Client: My target is a predicted NifX-family Fe-Mo cluster-binding protein from Negativicutes: MSYKVAISSTDGKVVNQHFGHTEKFLIVQVDEKKEYRFLEDRSIESPCNAGGHDEWALEKAVLAVSDCRYVLCAQIGGGAGRVLEIHGIQAITIRDFIENAMKKIIAYDAKQNKLKVKAEPVL

My starting design is an antibody Fv: VH: EVQLVESGGGLVQPGGSLRLSCAASGFTFSSRSVHWVRQAPGKGLEWVAEFGRSDSETYYADSVKGRFTISADTSKNTAYLQMNSLRAEDTAVYYCARFIFYLKGSKSSSSEHYWGQGTLVTVSS VL: DIQMTQSPSSLSASVGDRVTITCRASQSIFSFLAWYQQKPGKAPKLLIYSASNLQSGVPSRFSGSRSGTDFTLTISSLQPEDFATYYCQQYSFSGYTFGQGTKVEIK

How does it sit?

Consultant: Every structure and binding effect here comes from computation, not measurement. With each chain numbered sequentially, heavy-chain Phe101, Tyr102 and Leu103 and light-chain Tyr91 and Tyr96 gather around target Ile86, His87 and Gly88, at the end of a helix. Heavy-chain Glu50 and Arg53 form salt bridges with target Arg82 and Glu85, respectively. Light-chain Phe30, Phe32 and Phe93 cover another helix around target Glu59. Each candidate is compared with the parent, the best design so far.

Client: What would you anticipate from heavy-chain F99M and Y102T with light-chain F32L?

Consultant: A large predicted decline. In the parent, light-chain Phe32 lies against target Glu59, Leu63 and His87, while heavy-chain Tyr102 covers target Gly88 and heavy-chain Phe99 grazes target Ile86. Removing these rings probably costs packing, but the candidate has no reliable pose to show it.

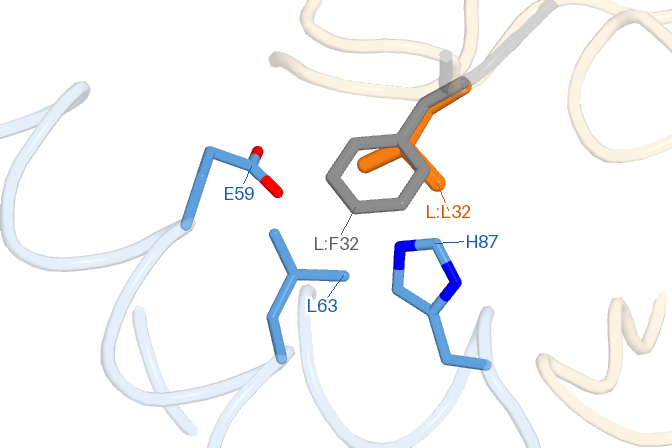
Light-chain F32L is overlaid on the parent's pose, old side chain gray and new orange, with target Glu59, Leu63 and His87 in blue. Each close-up shows one of several predicted models, with close polar atoms joined by dashes; the text follows the consensus of the predictions, so the two can differ.

Client: Would light-chain S92A be expected to raise or lower binding?

Consultant: Lower it, most likely. The serine only brushes target Glu59 and Val83, and the alanine's placement is uncertain, so the contacts don't explain this.

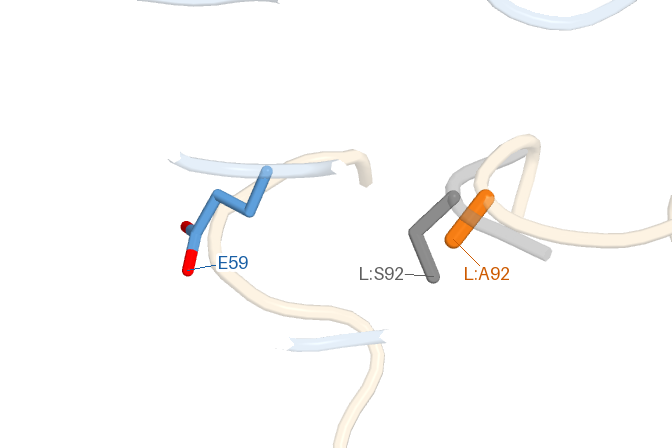
Light-chain S92A appears beside target Glu59.

Client: Do heavy-chain Y59R and light-chain Y91E and F93Y raise, lower or preserve binding?

Consultant: They lower predicted binding sharply. Heavy-chain Tyr59 hydrogen-bonds to the target's Gly78 backbone and leans on its Arg82, which could repel an arginine. Light-chain Tyr91 covers target Ile86 and His87, where burying a glutamate may be costly, and light-chain Phe93 meets target Glu55 and Glu59. No dependable pose emerges, and no swap can be singled out.

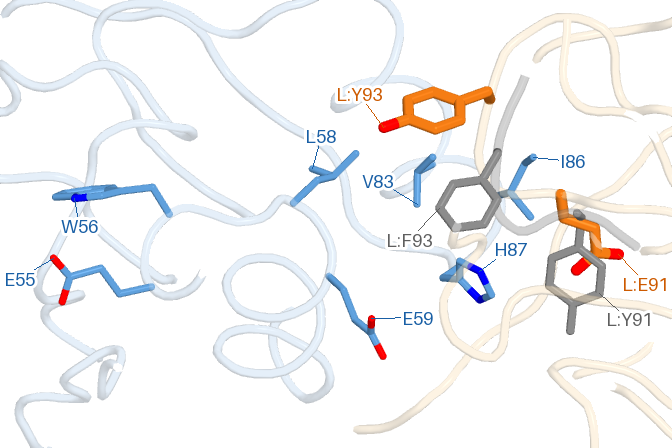
Light-chain F93Y and Y91E are shown with target residues including Glu55, Glu59, Ile86 and His87.

Client: Heavy-chain Y59R and E112R with light-chain S94Y would impair recognition. True?

Consultant: True, modelled recognition suffers. Heavy-chain Glu112 skims target Lys116, and light-chain Ser94 has no lasting contact. The new arginines might face like charges at target Arg82 and Lys116, though the pose is too uncertain to tell.

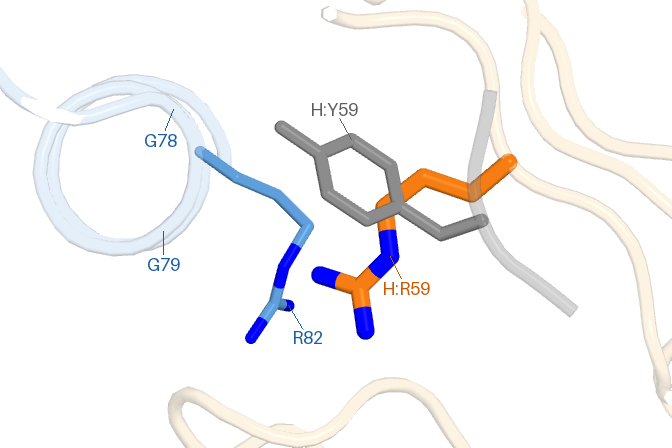
Heavy-chain Y59R is drawn with target Gly78, Gly79 and Arg82.

Client: With heavy-chain D55N and light-chain F93N, would the complex be more or less stable?

Consultant: About equally stable, by prediction, so the parent stays. Heavy-chain residue 55 grazes target Gly78 either way. Light-chain Asn93 gives up the ring's packing on target Glu55 and Glu59 for faint contact with target Glu59 and Val83, suggesting that ring is dispensable.

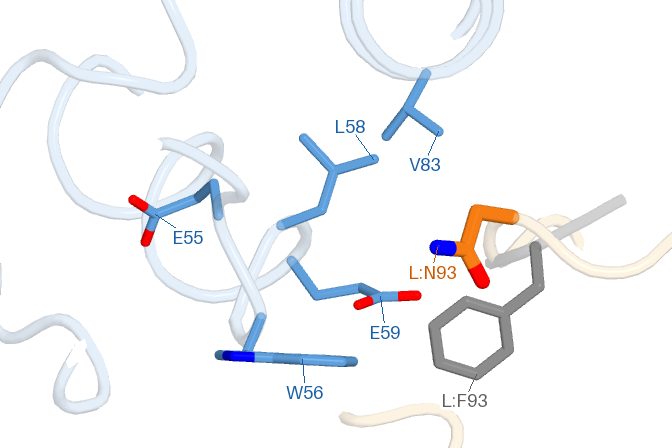
Light-chain F93N is shown with target Glu55, Trp56, Leu58, Glu59 and Val83.

Client: With heavy-chain Y102F and L103G and light-chain Y96D, does the binder become less sticky?

Consultant: Yes, it is predicted to be far less sticky. Heavy-chain Tyr102 and Leu103 cover target Gly88, Ser66 and His87, while light-chain Tyr96 hydrogen-bonds to target Arg82 and rests on it and Ile86. Glycine and aspartate plausibly strip away much of this packing, although the candidate cannot be placed reliably.

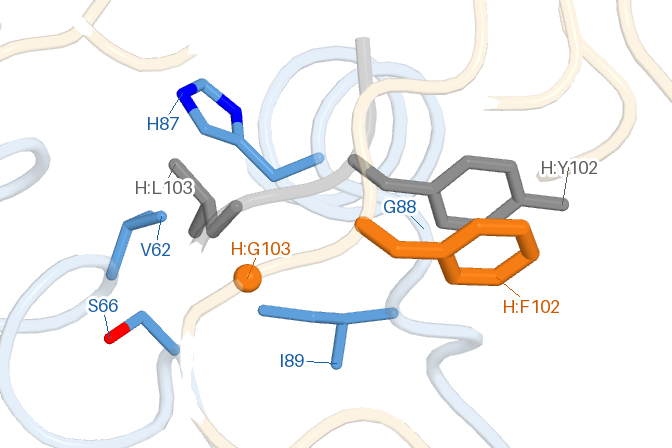
Heavy-chain L103G and Y102F appear with target residues including Ser66, His87 and Gly88.

Client: What outcome would you expect from heavy-chain F101S and G105R?

Consultant: A steep decline in computed binding. Heavy-chain Phe101 holds target Ile86 through packing and a backbone hydrogen bond, whereas heavy-chain Gly105 has no regular partner. Serine could keep that bond but offers little surface, and losing glycine may reshape the loop. With the pose unresolved, either could be responsible.

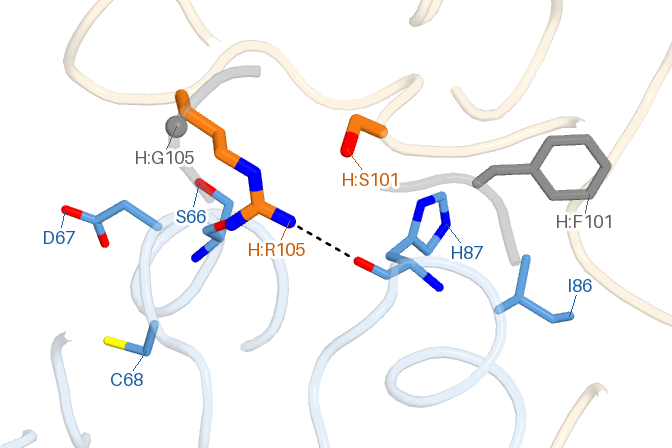
Heavy-chain G105R and F101S are drawn with target Ser66, Asp67, Cys68, Ile86 and His87.

Client: Should heavy-chain Y102W with light-chain F32D raise or lower binding?

Consultant: Lower it greatly, the predictions say. Aspartate would put negative charge where light-chain Phe32 meets target Glu59 and Leu63, and tryptophan may crowd target Gly88. Both are inferences, since no trustworthy pose results.

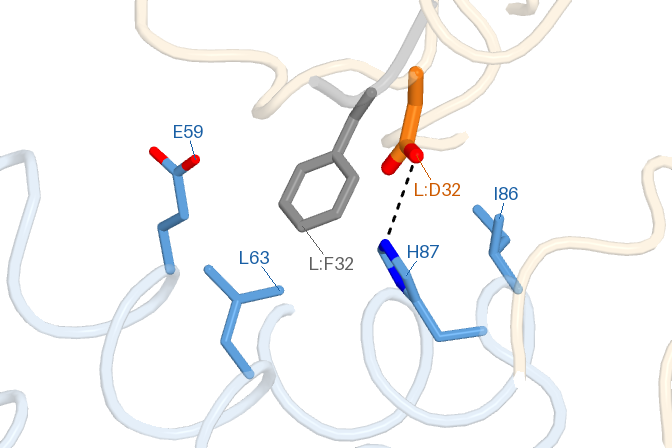
Light-chain F32D is shown with target Glu59, Leu63, Ile86 and His87.

Client: Is binding raised, lowered or preserved by heavy-chain S110A and Y114N with light-chain Y91N?

Consultant: Roughly preserved in the model, so the starting design remains the parent. Neither heavy-chain position engages the target before or after. Light-chain Asn91 only grazes target Ile86 and His87, which the tyrosine covers, so a ring seems optional there.

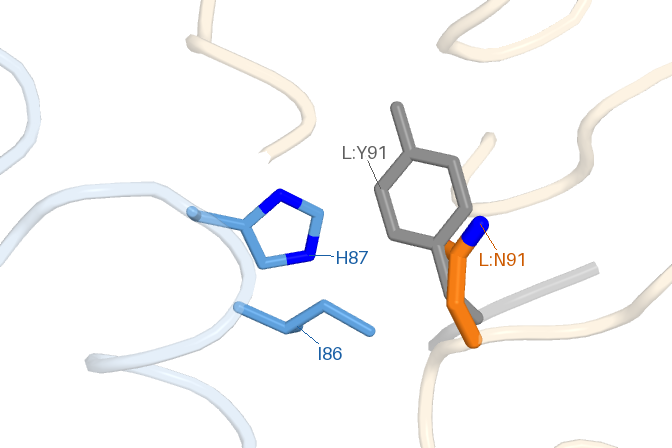
Light-chain Y91N appears beside target Ile86 and His87.

Client: Heavy-chain G52Y and F101Y with light-chain F30A would impair recognition. True?

Consultant: Not true; predicted recognition improves, and this candidate becomes the parent. Where glycine has no stable contact, heavy-chain Tyr52 hydrogen-bonds to the target's Gly81 backbone and lies against its Gly81, Arg82 and Glu85. Heavy-chain Tyr101 keeps the hold on target Ile86, while light-chain Ala30 retains target Glu59 but releases Trp56. The binder shifts, and target Glu85 loses both its salt bridge to heavy-chain Arg53 and its like-charge neighbour, heavy-chain Glu50. Filling empty space with tyrosine is a plausible benefit, but no swap is isolated.

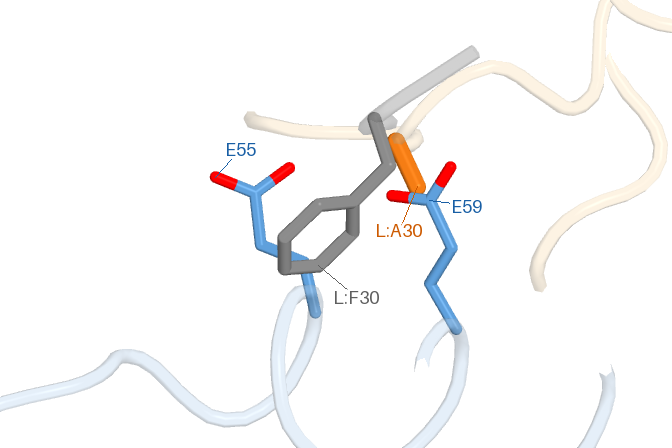
Light-chain F30A is shown with target Glu55 and Glu59, the earlier binder overlaid on the candidate's pose.

Client: If light-chain S50L goes in, is the complex more or less stable?

Consultant: Far more stable, as modelled, and the swap carries forward. Serine hardly reaches target His87, whereas leucine presses against it, probably giving the ring a better nonpolar partner. The pose moves too. Backbone hydrogen bonds form from heavy-chain Tyr101 to target His87 and from light-chain Ser31 to target Glu59, and light-chain Ala30 reaches target Trp56. Heavy-chain Phe99 loses packing on target Ile86, as does light-chain Phe32 on target His87. Some of the gain may come from this reseating.

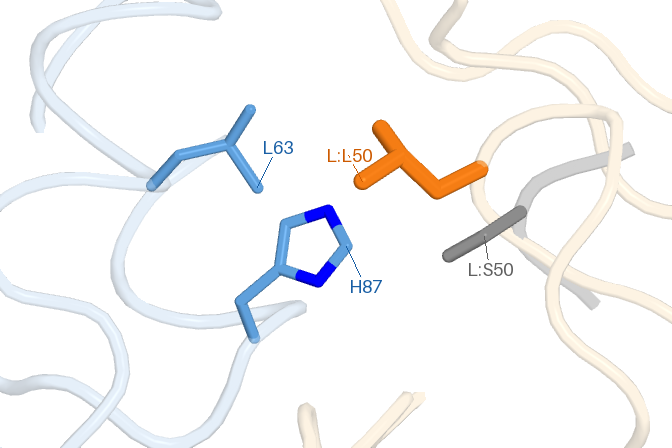
Light-chain S50L is drawn with target Leu63 and His87.

Client: Do heavy-chain Y59H and light-chain S92L make the binder less sticky?

Consultant: No, it is predicted to be stickier, and both swaps join the parent. Heavy-chain His59 still rests on target Arg82, while light-chain Leu92 trades serine's slight touch on target Val83 for packing against target Glu55, perhaps along its carbon stem. Target Arg82 switches its salt bridge from heavy-chain Glu50 to heavy-chain Glu57 and loses its hydrogen bond with light-chain Tyr96. The credit cannot be divided between the swaps.

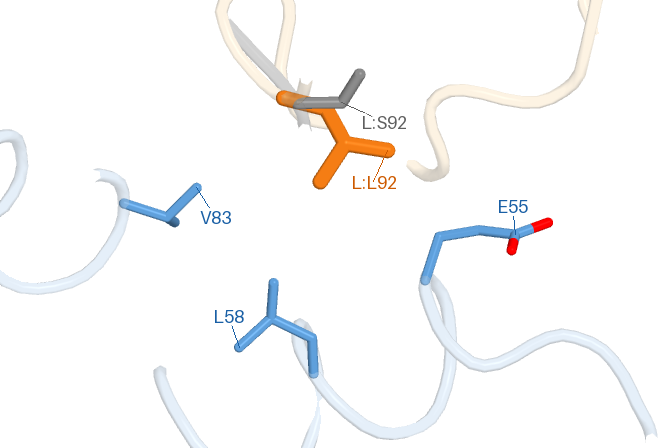
Light-chain S92L appears with target Glu55, Leu58 and Val83.

Client: What would you anticipate from light-chain A30G?

Consultant: A decline in predicted binding, so alanine stays. It nestles against target Glu55 and Trp56, while glycine scarcely reaches Glu55. The binder shifts, losing the packing of light-chain Ser28 on target Glu55 and light-chain Arg66 on target Trp56, plus light-chain Ser31's backbone bond to target Glu59. The methyl group may seat the whole loop, or glycine may make it too flexible.

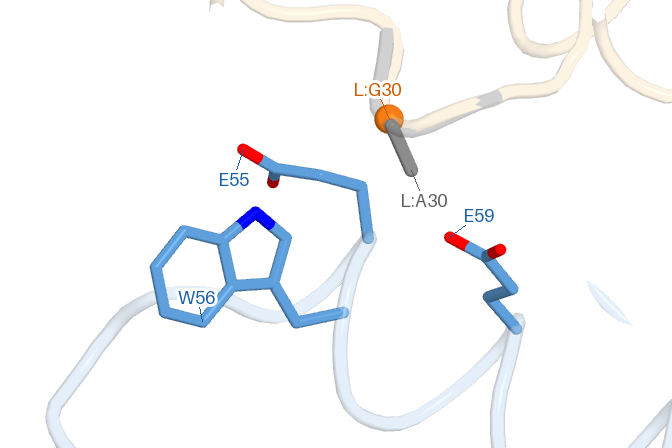
Light-chain A30G is shown with target Glu55, Trp56 and Glu59.

Client: Would light-chain F93G raise or lower binding?

Consultant: Neither; binding is expected to stay about level, and the parent is kept. In this pose neither phenylalanine nor glycine keeps contact with the target.

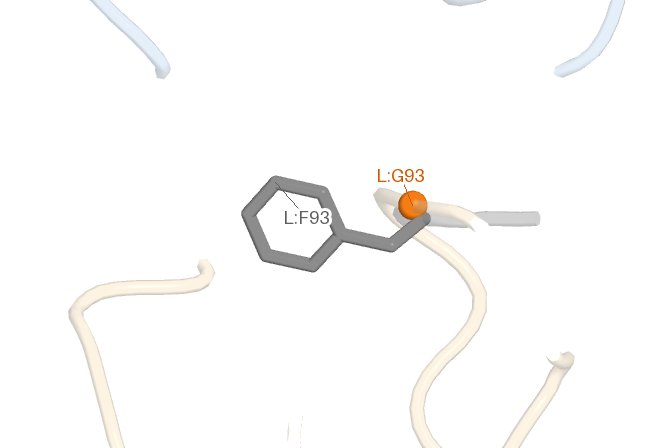
Light-chain F93G is shown with no target residue near enough to draw.

Client: Which design comes out best overall?

Consultant: The one carrying heavy-chain G52Y, Y59H and F101Y and light-chain F30A, S50L and S92L. Its interface is modelled with confidence, and it is predicted to bind far better than the start: VH: EVQLVESGGGLVQPGGSLRLSCAASGFTFSSRSVHWVRQAPGKGLEWVAEFYRSDSETHYADSVKGRFTISADTSKNTAYLQMNSLRAEDTAVYYCARFIYYLKGSKSSSSEHYWGQGTLVTVSS VL: DIQMTQSPSSLSASVGDRVTITCRASQSIASFLAWYQQKPGKAPKLLIYLASNLQSGVPSRFSGSRSGTDFTLTISSLQPEDFATYYCQQYLFSGYTFGQGTKVEIK

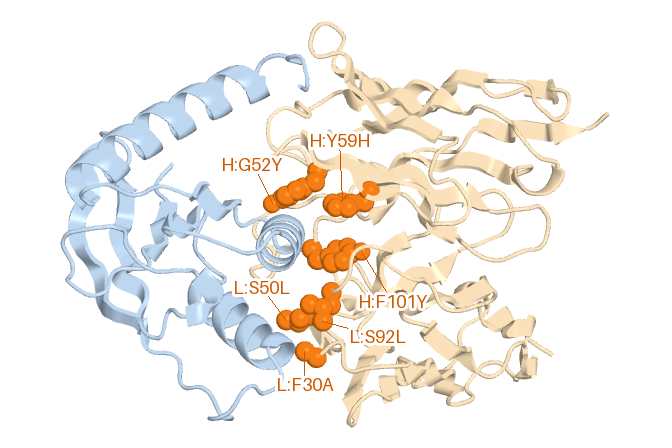
The final complex has the target in pale blue, the binder in pale orange and the side chains that differ from the start as orange spheres.

Client: What does this target want from a binder?

Consultant: The predictions favor aromatic and nonpolar cover around target Ile86, His87 and Gly88, supplied by heavy-chain Tyr101, Tyr102 and Leu103 and light-chain Tyr96 and Leu50, that last leucine having the clearest support. At target Arg82 and Glu85, they favor rings at heavy-chain 52 and 59, a salt bridge from heavy-chain Glu57 and hydrogen bonds from heavy-chain Ser33. Along target Glu55 to Glu59, they favor small light-chain Ala30, hydrogen-bonding Ser28 and Ser31, and bulkier Phe32 and Leu92. Light-chain 93 looks tolerant, as does light-chain 91 to asparagine in the starting pose.

They disfavor glycine at light-chain 30 and, in the starting design, alanine at light-chain 92. With less certainty, because those swaps come in groups, they also argue against arginine at heavy-chain 59, acids at light-chain 32, 91 or 96, and shrinking heavy-chain 101 to 103.